# Mutations in a minibinder against D-alanyl-D-alanine carboxypeptidase

Target, bacterial D-alanyl-D-alanine carboxypeptidase: SIVWVLDQIQQTAGWDRVKAIFATGNEGTLAGLYKNYNGKIFAKTGTLSNTVALSGYLFTKSGKQLIFSVMVNAHQTSAGNIRKALENFVTAVIEG

Starting minibinder: LVVVIVVTGDGDIVARRLPPDDGDEEAIEQILKAAKPLLDPLLDGDVDNTTITVIIRDINDRLP

Computed backbone of the complex, before any changes:
Amino acid sequence: SIVWVLDQIQQTAGWDRVKAIFATGNEGTLAGLYKNYNGKIFAKTGTLSNTVALSGYLFTKSGKQLIFSVMVNAHQTSAGNIRKALENFVTAVIEG
Amino acid sequence: LVVVIVVTGDGDIVARRLPPDDGDEEAIEQILKAAKPLLDPLLDGDVDNTTITVIIRDINDRLP
Repeated sequence: SIVWVLDQIQQTAGWDRVKAIFATGNEGTLAGLYKNYNGKIFAKTGTLSNTVALSGYLFTKSGKQLIFSVMVNAHQTSAGNIRKALENFVTAVIEG
Repeated sequence: LVVVIVVTGDGDIVARRLPPDDGDEEAIEQILKAAKPLLDPLLDGDVDNTTITVIIRDINDRLP
């Protein structure tokens, strides 16, 4: 699974390389998103026909280090609405 | 620790921890609570055609 791949990447490359490769808050493909969470999320986005995906790494305020993958196959709503809903979900996880 | 959250075709939210562990119930509940804002805009639409898959792994609890 993609979580297993992300786990192997982190183990092989270490955090310095991961943080250089993956976008963080309000940067790159996350521009306009996660503005208060720079350094707390490092992720890649994906948008395909009827699918929005976000996968990467989270550093929670409680000190947990998490690998995550979210995939939304949504036919009835826009990719923008999905990205906003993902932002709400991911920031709640970071606050935890 | 891996937590998998699946929204079923009925609109139910199911979360499972793999492997089961008594010490993670509070973390699982927080993840479910965080999932509600993700689901609310999607649940106003056609939930039978929407699948949300969330996989979360805590790096500190890696298993072979």

All structures and binding outcomes described here were computed rather than measured.

1. Against the starting design, A34→G/L38→A/L42→M was predicted to leave binding essentially unchanged. The starting design could not be placed reliably on the target. In the mutant's helix, M42 lay against the target's V72, I82, A85 and L86, A38 met its N88 and F89, and G34 grazed its A92. A flexible methionine suits such a largely nonpolar surface, but these contacts brought no net benefit, and the starting sequence remained the working design.

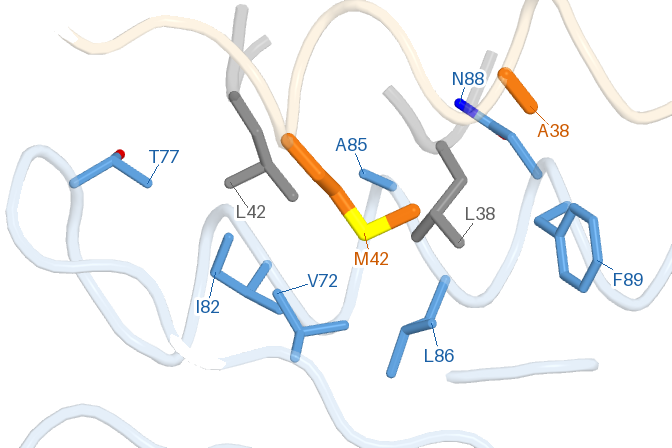
L42→M and L38→A near target V72, I82, A85, L86, N88 and F89, with old side chains in gray, new ones in orange and target residues in blue. The close-ups each come from a single predicted structure, whose polar contacts are dashed; the text follows the consensus of the predictions, so the two can differ.

2. With Q30→M/I52→K/R62→N, the binder was expected to bind less avidly than the working design. The mutations fell in the helix, the third strand and the terminal loop, respectively. Neither design had a dependable placement, so contacts could not explain the decline, and the mutant was dropped.

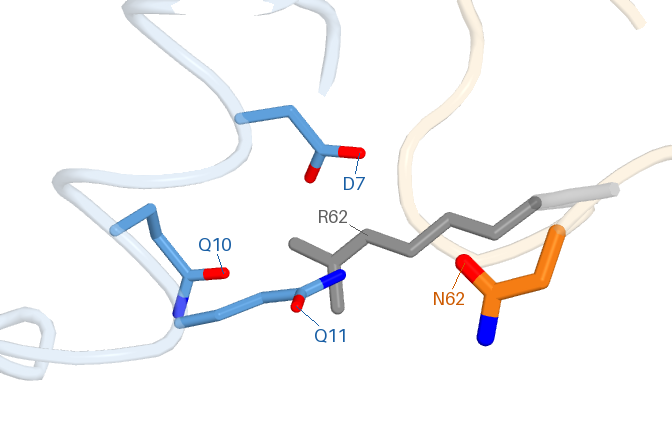
R62→N with target D7, Q10 and Q11.

3. The predicted outcome for D46→A/V54→F, compared with the working design, was a wash. The mutations removed a charge from the loop after the helix and put an aromatic ring on the third strand. The binding mode remained unresolved, and neither was kept.

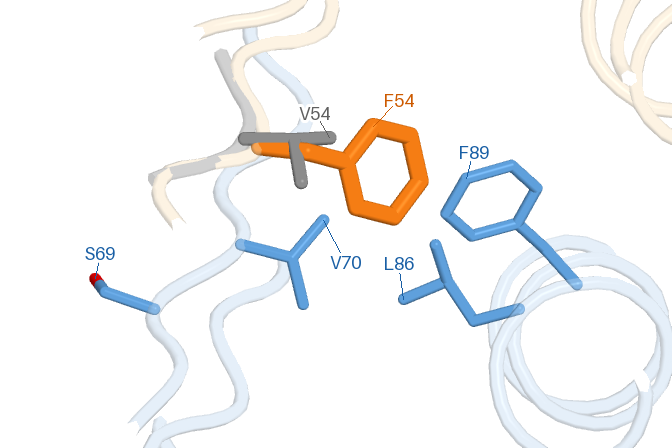
V54→F with target S69, V70, L86 and F89.

4. In the model, I52→M/T53→I/D58→I left the binder about as potent as the working design. The third strand now had identifiable partners: M52 rested against the target's V70, V72 and F89, I53 formed a backbone hydrogen bond with its M71, and I58 met its L66. The strand could thus pair with a target strand, but making it more hydrophobic in this way offered no evident advantage. The working design stood.

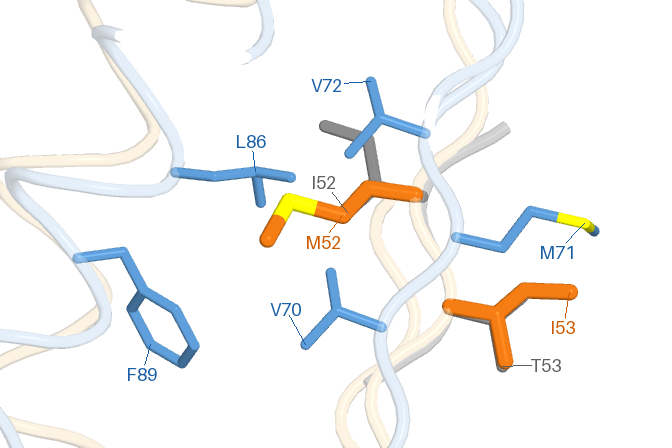
I52→M and T53→I with target V70, M71, V72, L86 and F89.

5. In predicted binding, L38→F/P41→E/R57→Y made the binder far superior to the working design. Where no placement had been secure, F38 now projected from the helix onto the target's V70, A85, L86 and F89, a hydrophobic patch well suited to an aromatic ring. On the third strand, Y57 lay against target I67 and bonded to it backbone to backbone. E41 only brushed target A85, although replacing proline may have regularized the helix. The credit could not be divided among the three, and all entered the new working design.

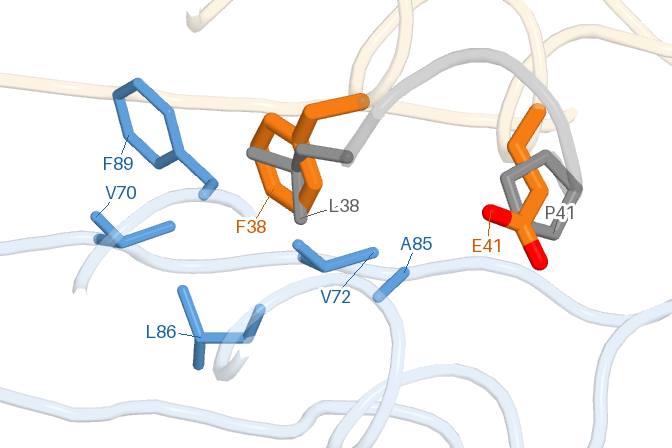
L38→F and P41→E with target V70, V72, A85, L86 and F89.

6. Against the working design, D46→S/Y57→G was predicted to yield a poorer binder. S46 touched target Q76 as the aspartate had. G57 kept the backbone hydrogen bond to target I67 but lost the side-chain packing, and glycine also tends to destabilize strands, making it the more plausible cause. Elsewhere, binder T50 gained a hydrogen bond to the backbone of target A74, while binder L1, D24 and A27 parted from target K64, breaking the D24 salt bridge. The mutant was rejected.

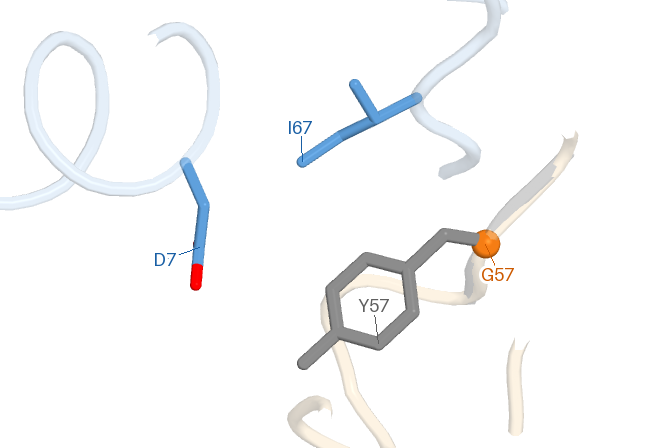
Y57→G with target D7 and I67.

7. With D46→P/V47→P, the binder was expected to bind more avidly. Neither proline made lasting contact with the target, and the aspartate's contact with target Q76 passed to binder D48. Binder A34 gained target A92, and binder N60 formed a hydrogen bond to the backbone of target Q65. The same contacts with target K64 vanished as in the preceding mutant, so they were apparently dispensable. The prolines may have stiffened the loop between helix and strand in a favorable shape. Both were carried forward.

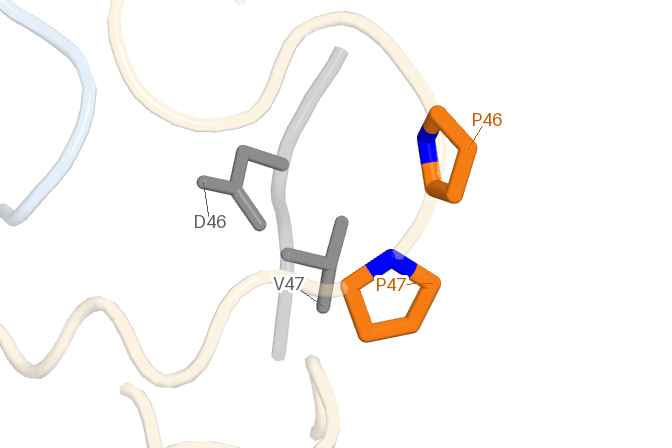
D46→P and V47→P, with the old binder laid onto the new pose and no target residue close enough to be drawn.

8. The computed outcome for A34→R/F38→H/L42→W, relative to the working design, was a large loss. These helix positions had all faced nonpolar target residues: A34 against F89 and A92, F38 against V70, A85, L86 and F89, and L42 against V72. The mutant could no longer be placed with confidence. A long charged side chain, a polar ring and a bulky indole could each have disturbed this face, and none was retained.

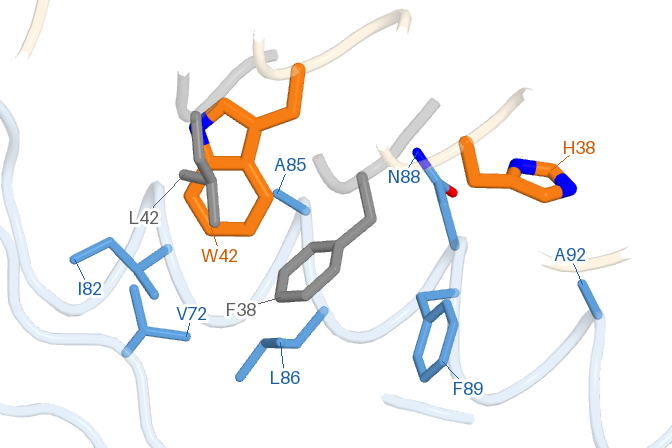
F38→H and L42→W with target V72, I82, A85, L86, N88, F89 and A92.

9. N49→Q/I52→L/I55→L rendered the binder far less potent than the working design in the prediction. Q49 stayed at the fringe of the interface, as the asparagine had. I52 had rested on target V72, whereas L52 only skimmed V70, M71 and V72. L55 preserved the contact with target V3 and the backbone bond to S69. Farther along, binder I59 lost target Q10, and binder N60 lost its hydrogen bonds to target Q65. Leucine favors strands less than β-branched isoleucine does, so the two swaps may have loosened the pairing. The mutant was set aside.

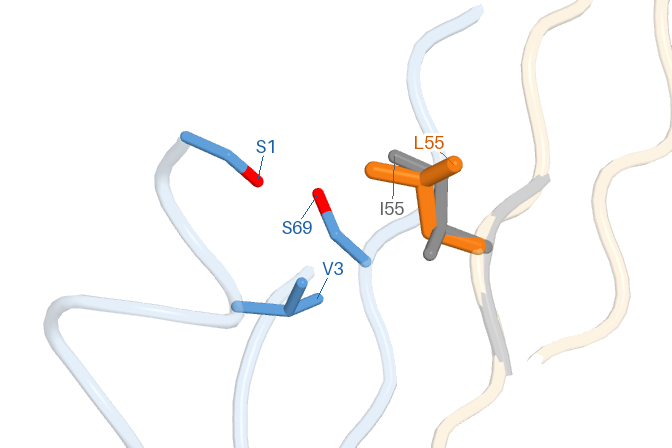
I55→L with target S1, V3 and S69.

10. In modelled binding, F38→H/I52→L made the binder far inferior to the working design. F38 had covered the target's hydrophobic patch and I52 had adjoined it at V72, but the mutant had no reliable binding mode. Both mutants containing H38 had now lost their placement, whereas the earlier one containing L52 had kept its own. This suggested that the patch tolerated a polar ring poorly, although histidine was never tested alone. Neither mutation was kept.

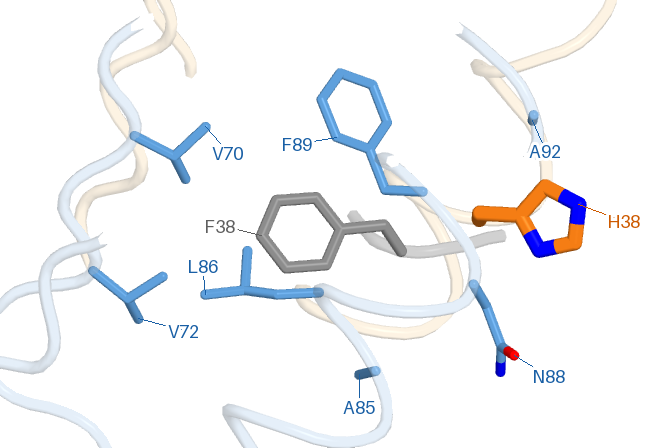
F38→H with target V70, V72, A85, L86, N88, F89 and A92.

11. Against the working design, D58→L was predicted to leave a much poorer binder. At the end of the third strand, the aspartate had touched target L66, and the leucine reached both L66 and K64. Other contacts shifted: binder Y57 lost target V3 and binder I59 lost Q10, while binder A27 and Q30 gained target K64 and G96. These shifts did not clearly explain so large a drop. Isoleucine here had been part of the neutral mutant 4, but in a design with little predicted binding to lose. D58 stayed.

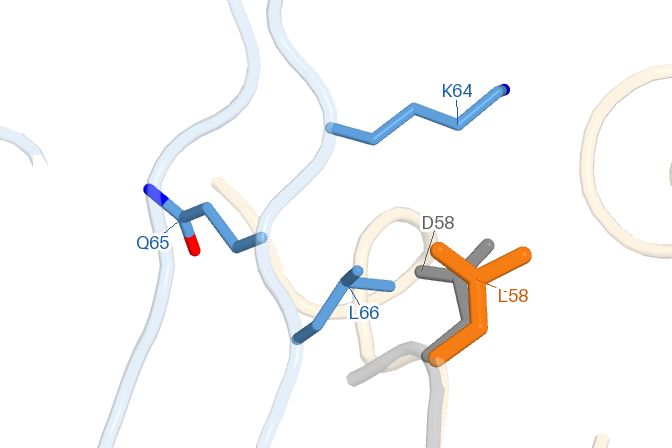
D58→L with target K64, Q65 and L66.

12. With I59→L, the binder was expected to bind more avidly than the working design. Just beyond the third strand, leucine kept isoleucine's contacts with target W15, Q65 and I67 and its backbone bond to Q65, but no longer reached Q10. Binder I56 gained target F68, while binder N60 gave up a hydrogen bond to Q65. Leucine branches farther from the backbone and may have fitted better beside the tryptophan, letting the strand settle. L59 joined the working design.

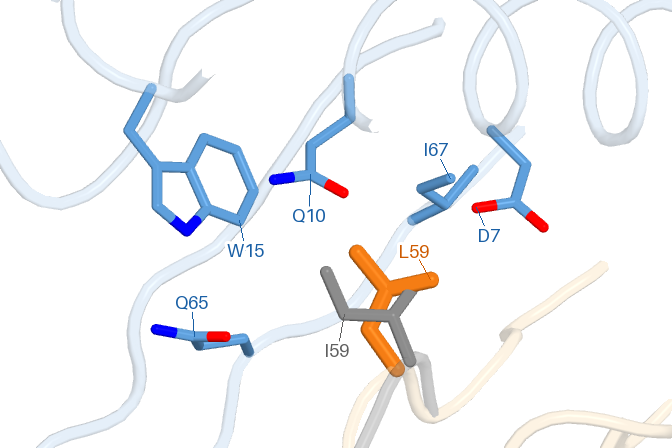
I59→L with target D7, Q10, W15, Q65 and I67.

13. The predicted outcome for I5→V/T50→V, compared with the working design, was a large loss. Position 5, in the first strand, had no persistent target contact with either residue. T50 had sat against target A74, whereas V50 made only glancing contact with N73 and A74. Binder D48 also left target Q76, and new contacts from binder L42 to target I82 and T51 to N73 evidently did not compensate. The mutant was discarded.

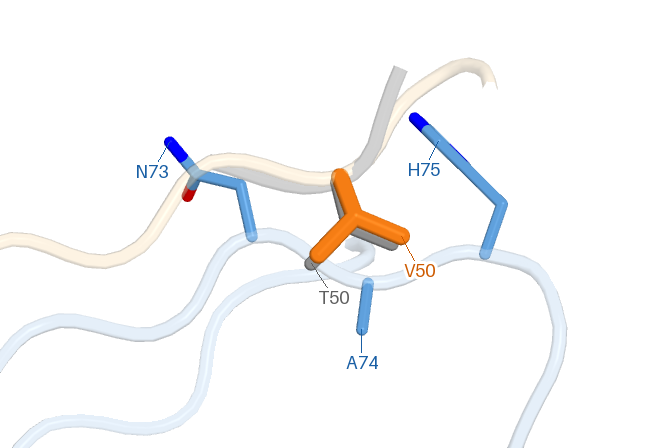
T50→V with target N73, A74 and H75.

14. T50→V alone rendered the binder far less potent than the working design in the model, enough to account for the preceding result. Valine merely brushed the target from V72 to Q76 instead of resting on A74, and binder A34 lost target A92. Threonine and valine are nearly the same shape, so the hydroxyl probably mattered, perhaps by organizing the loop that enters the strand. T50 had hydrogen-bonded to the backbone of target A74 in some earlier mutants, though not in the working design. It was retained.

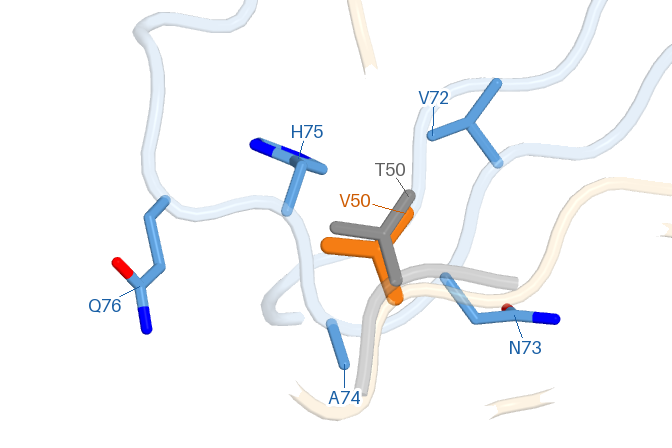
T50→V with target V72, N73, A74, H75 and Q76.

15. In predicted binding, I55→Q made the binder far inferior to the working design. Glutamine preserved both the contact with target V3 and the backbone bond to S69. Binder T51 gained a hydrogen bond to target N73, and binder A34 lost target A92. The contacts explained little, but glutamine, like the leucine in mutant 9, lacks the β-branching that may have steadied the middle of the strand. I55 was kept.

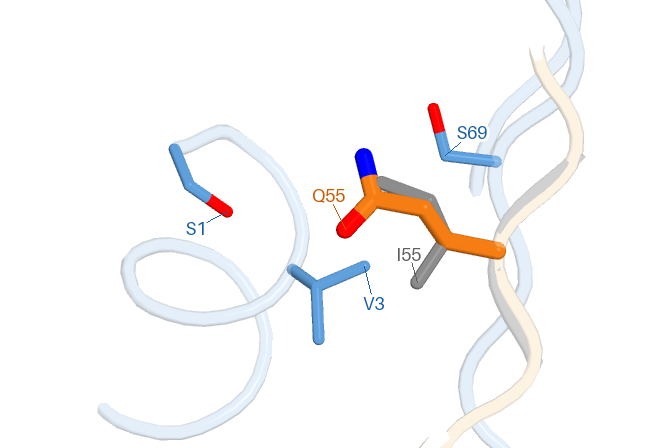
I55→Q with target S1, V3 and S69.

16. Against the working design, N49→R/T53→D was predicted to leave a poorer binder. R49 grazed target N73 and A74, no more engaged than the asparagine had been, and D53 maintained threonine's backbone bond to target M71. With contacts so similar, the cause was uncertain, although aspartate is a poor strand former and placed a charge opposite a nonpolar residue. Neither mutation was adopted.

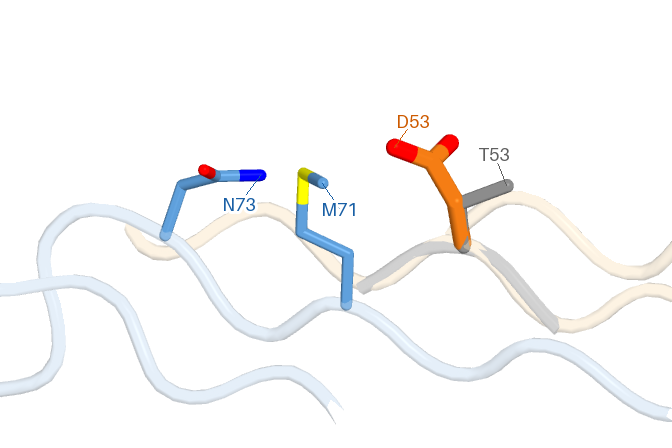
T53→D with target M71 and N73.

The best design overall was mutant 12, which carried L38→F/P41→E/D46→P/V47→P/R57→Y/I59→L. It had a confidently modelled interface and was predicted to bind far better than the starting design.

Final minibinder: LVVVIVVTGDGDIVARRLPPDDGDEEAIEQILKAAKPFLDELLDGPPDNTTITVIIYDLNDRLP

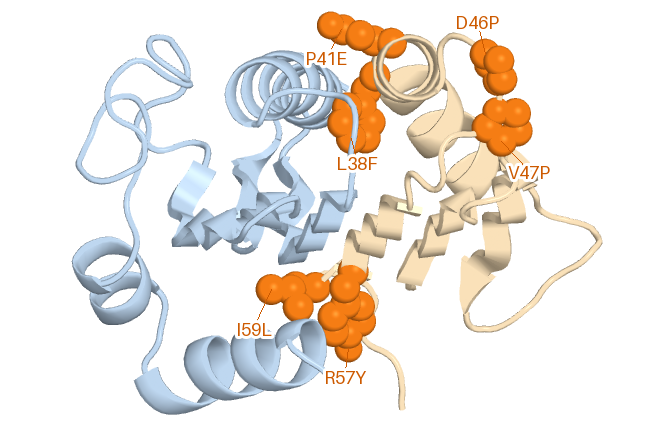
The final complex, with the target in pale blue, the binder in pale orange and side chains that differ from the start as orange spheres.

The predictions favored a binder that paired a strand with the target's strand and laid a hydrophobic helix beside it. Binder T51, T53, I55, Y57 and L59 formed backbone hydrogen bonds with target N73, M71, S69, I67 and Q65, respectively. The side chains of binder I52, V54 and I56 covered target V72, V70, F89, F68 and L66. On the helix, F38 occupied the patch of target V72, A85, L86 and F89, supported by nonpolar I31, A34, A35 and L42. At the strand's far end, Y57 met target V3, D7 and I67, L59 met W15, and binder R62 formed a salt bridge with target D7.

On this evidence, the predictions favored a nonpolar aromatic ring at binder position 38, tyrosine at 57 and β-branched residues from 52 to 55. They also favored prolines at 46 and 47, and single mutations supported threonine at 50, isoleucine at 55, aspartate at 58 and leucine at 59. They argued against polar or oversized residues on the helix face and weak strand formers along the paired edge, although most of those were tested only in combination. Added hydrophobicity was no dependable guide, since valine at 50 and leucine at 58 each sharply reduced predicted binding.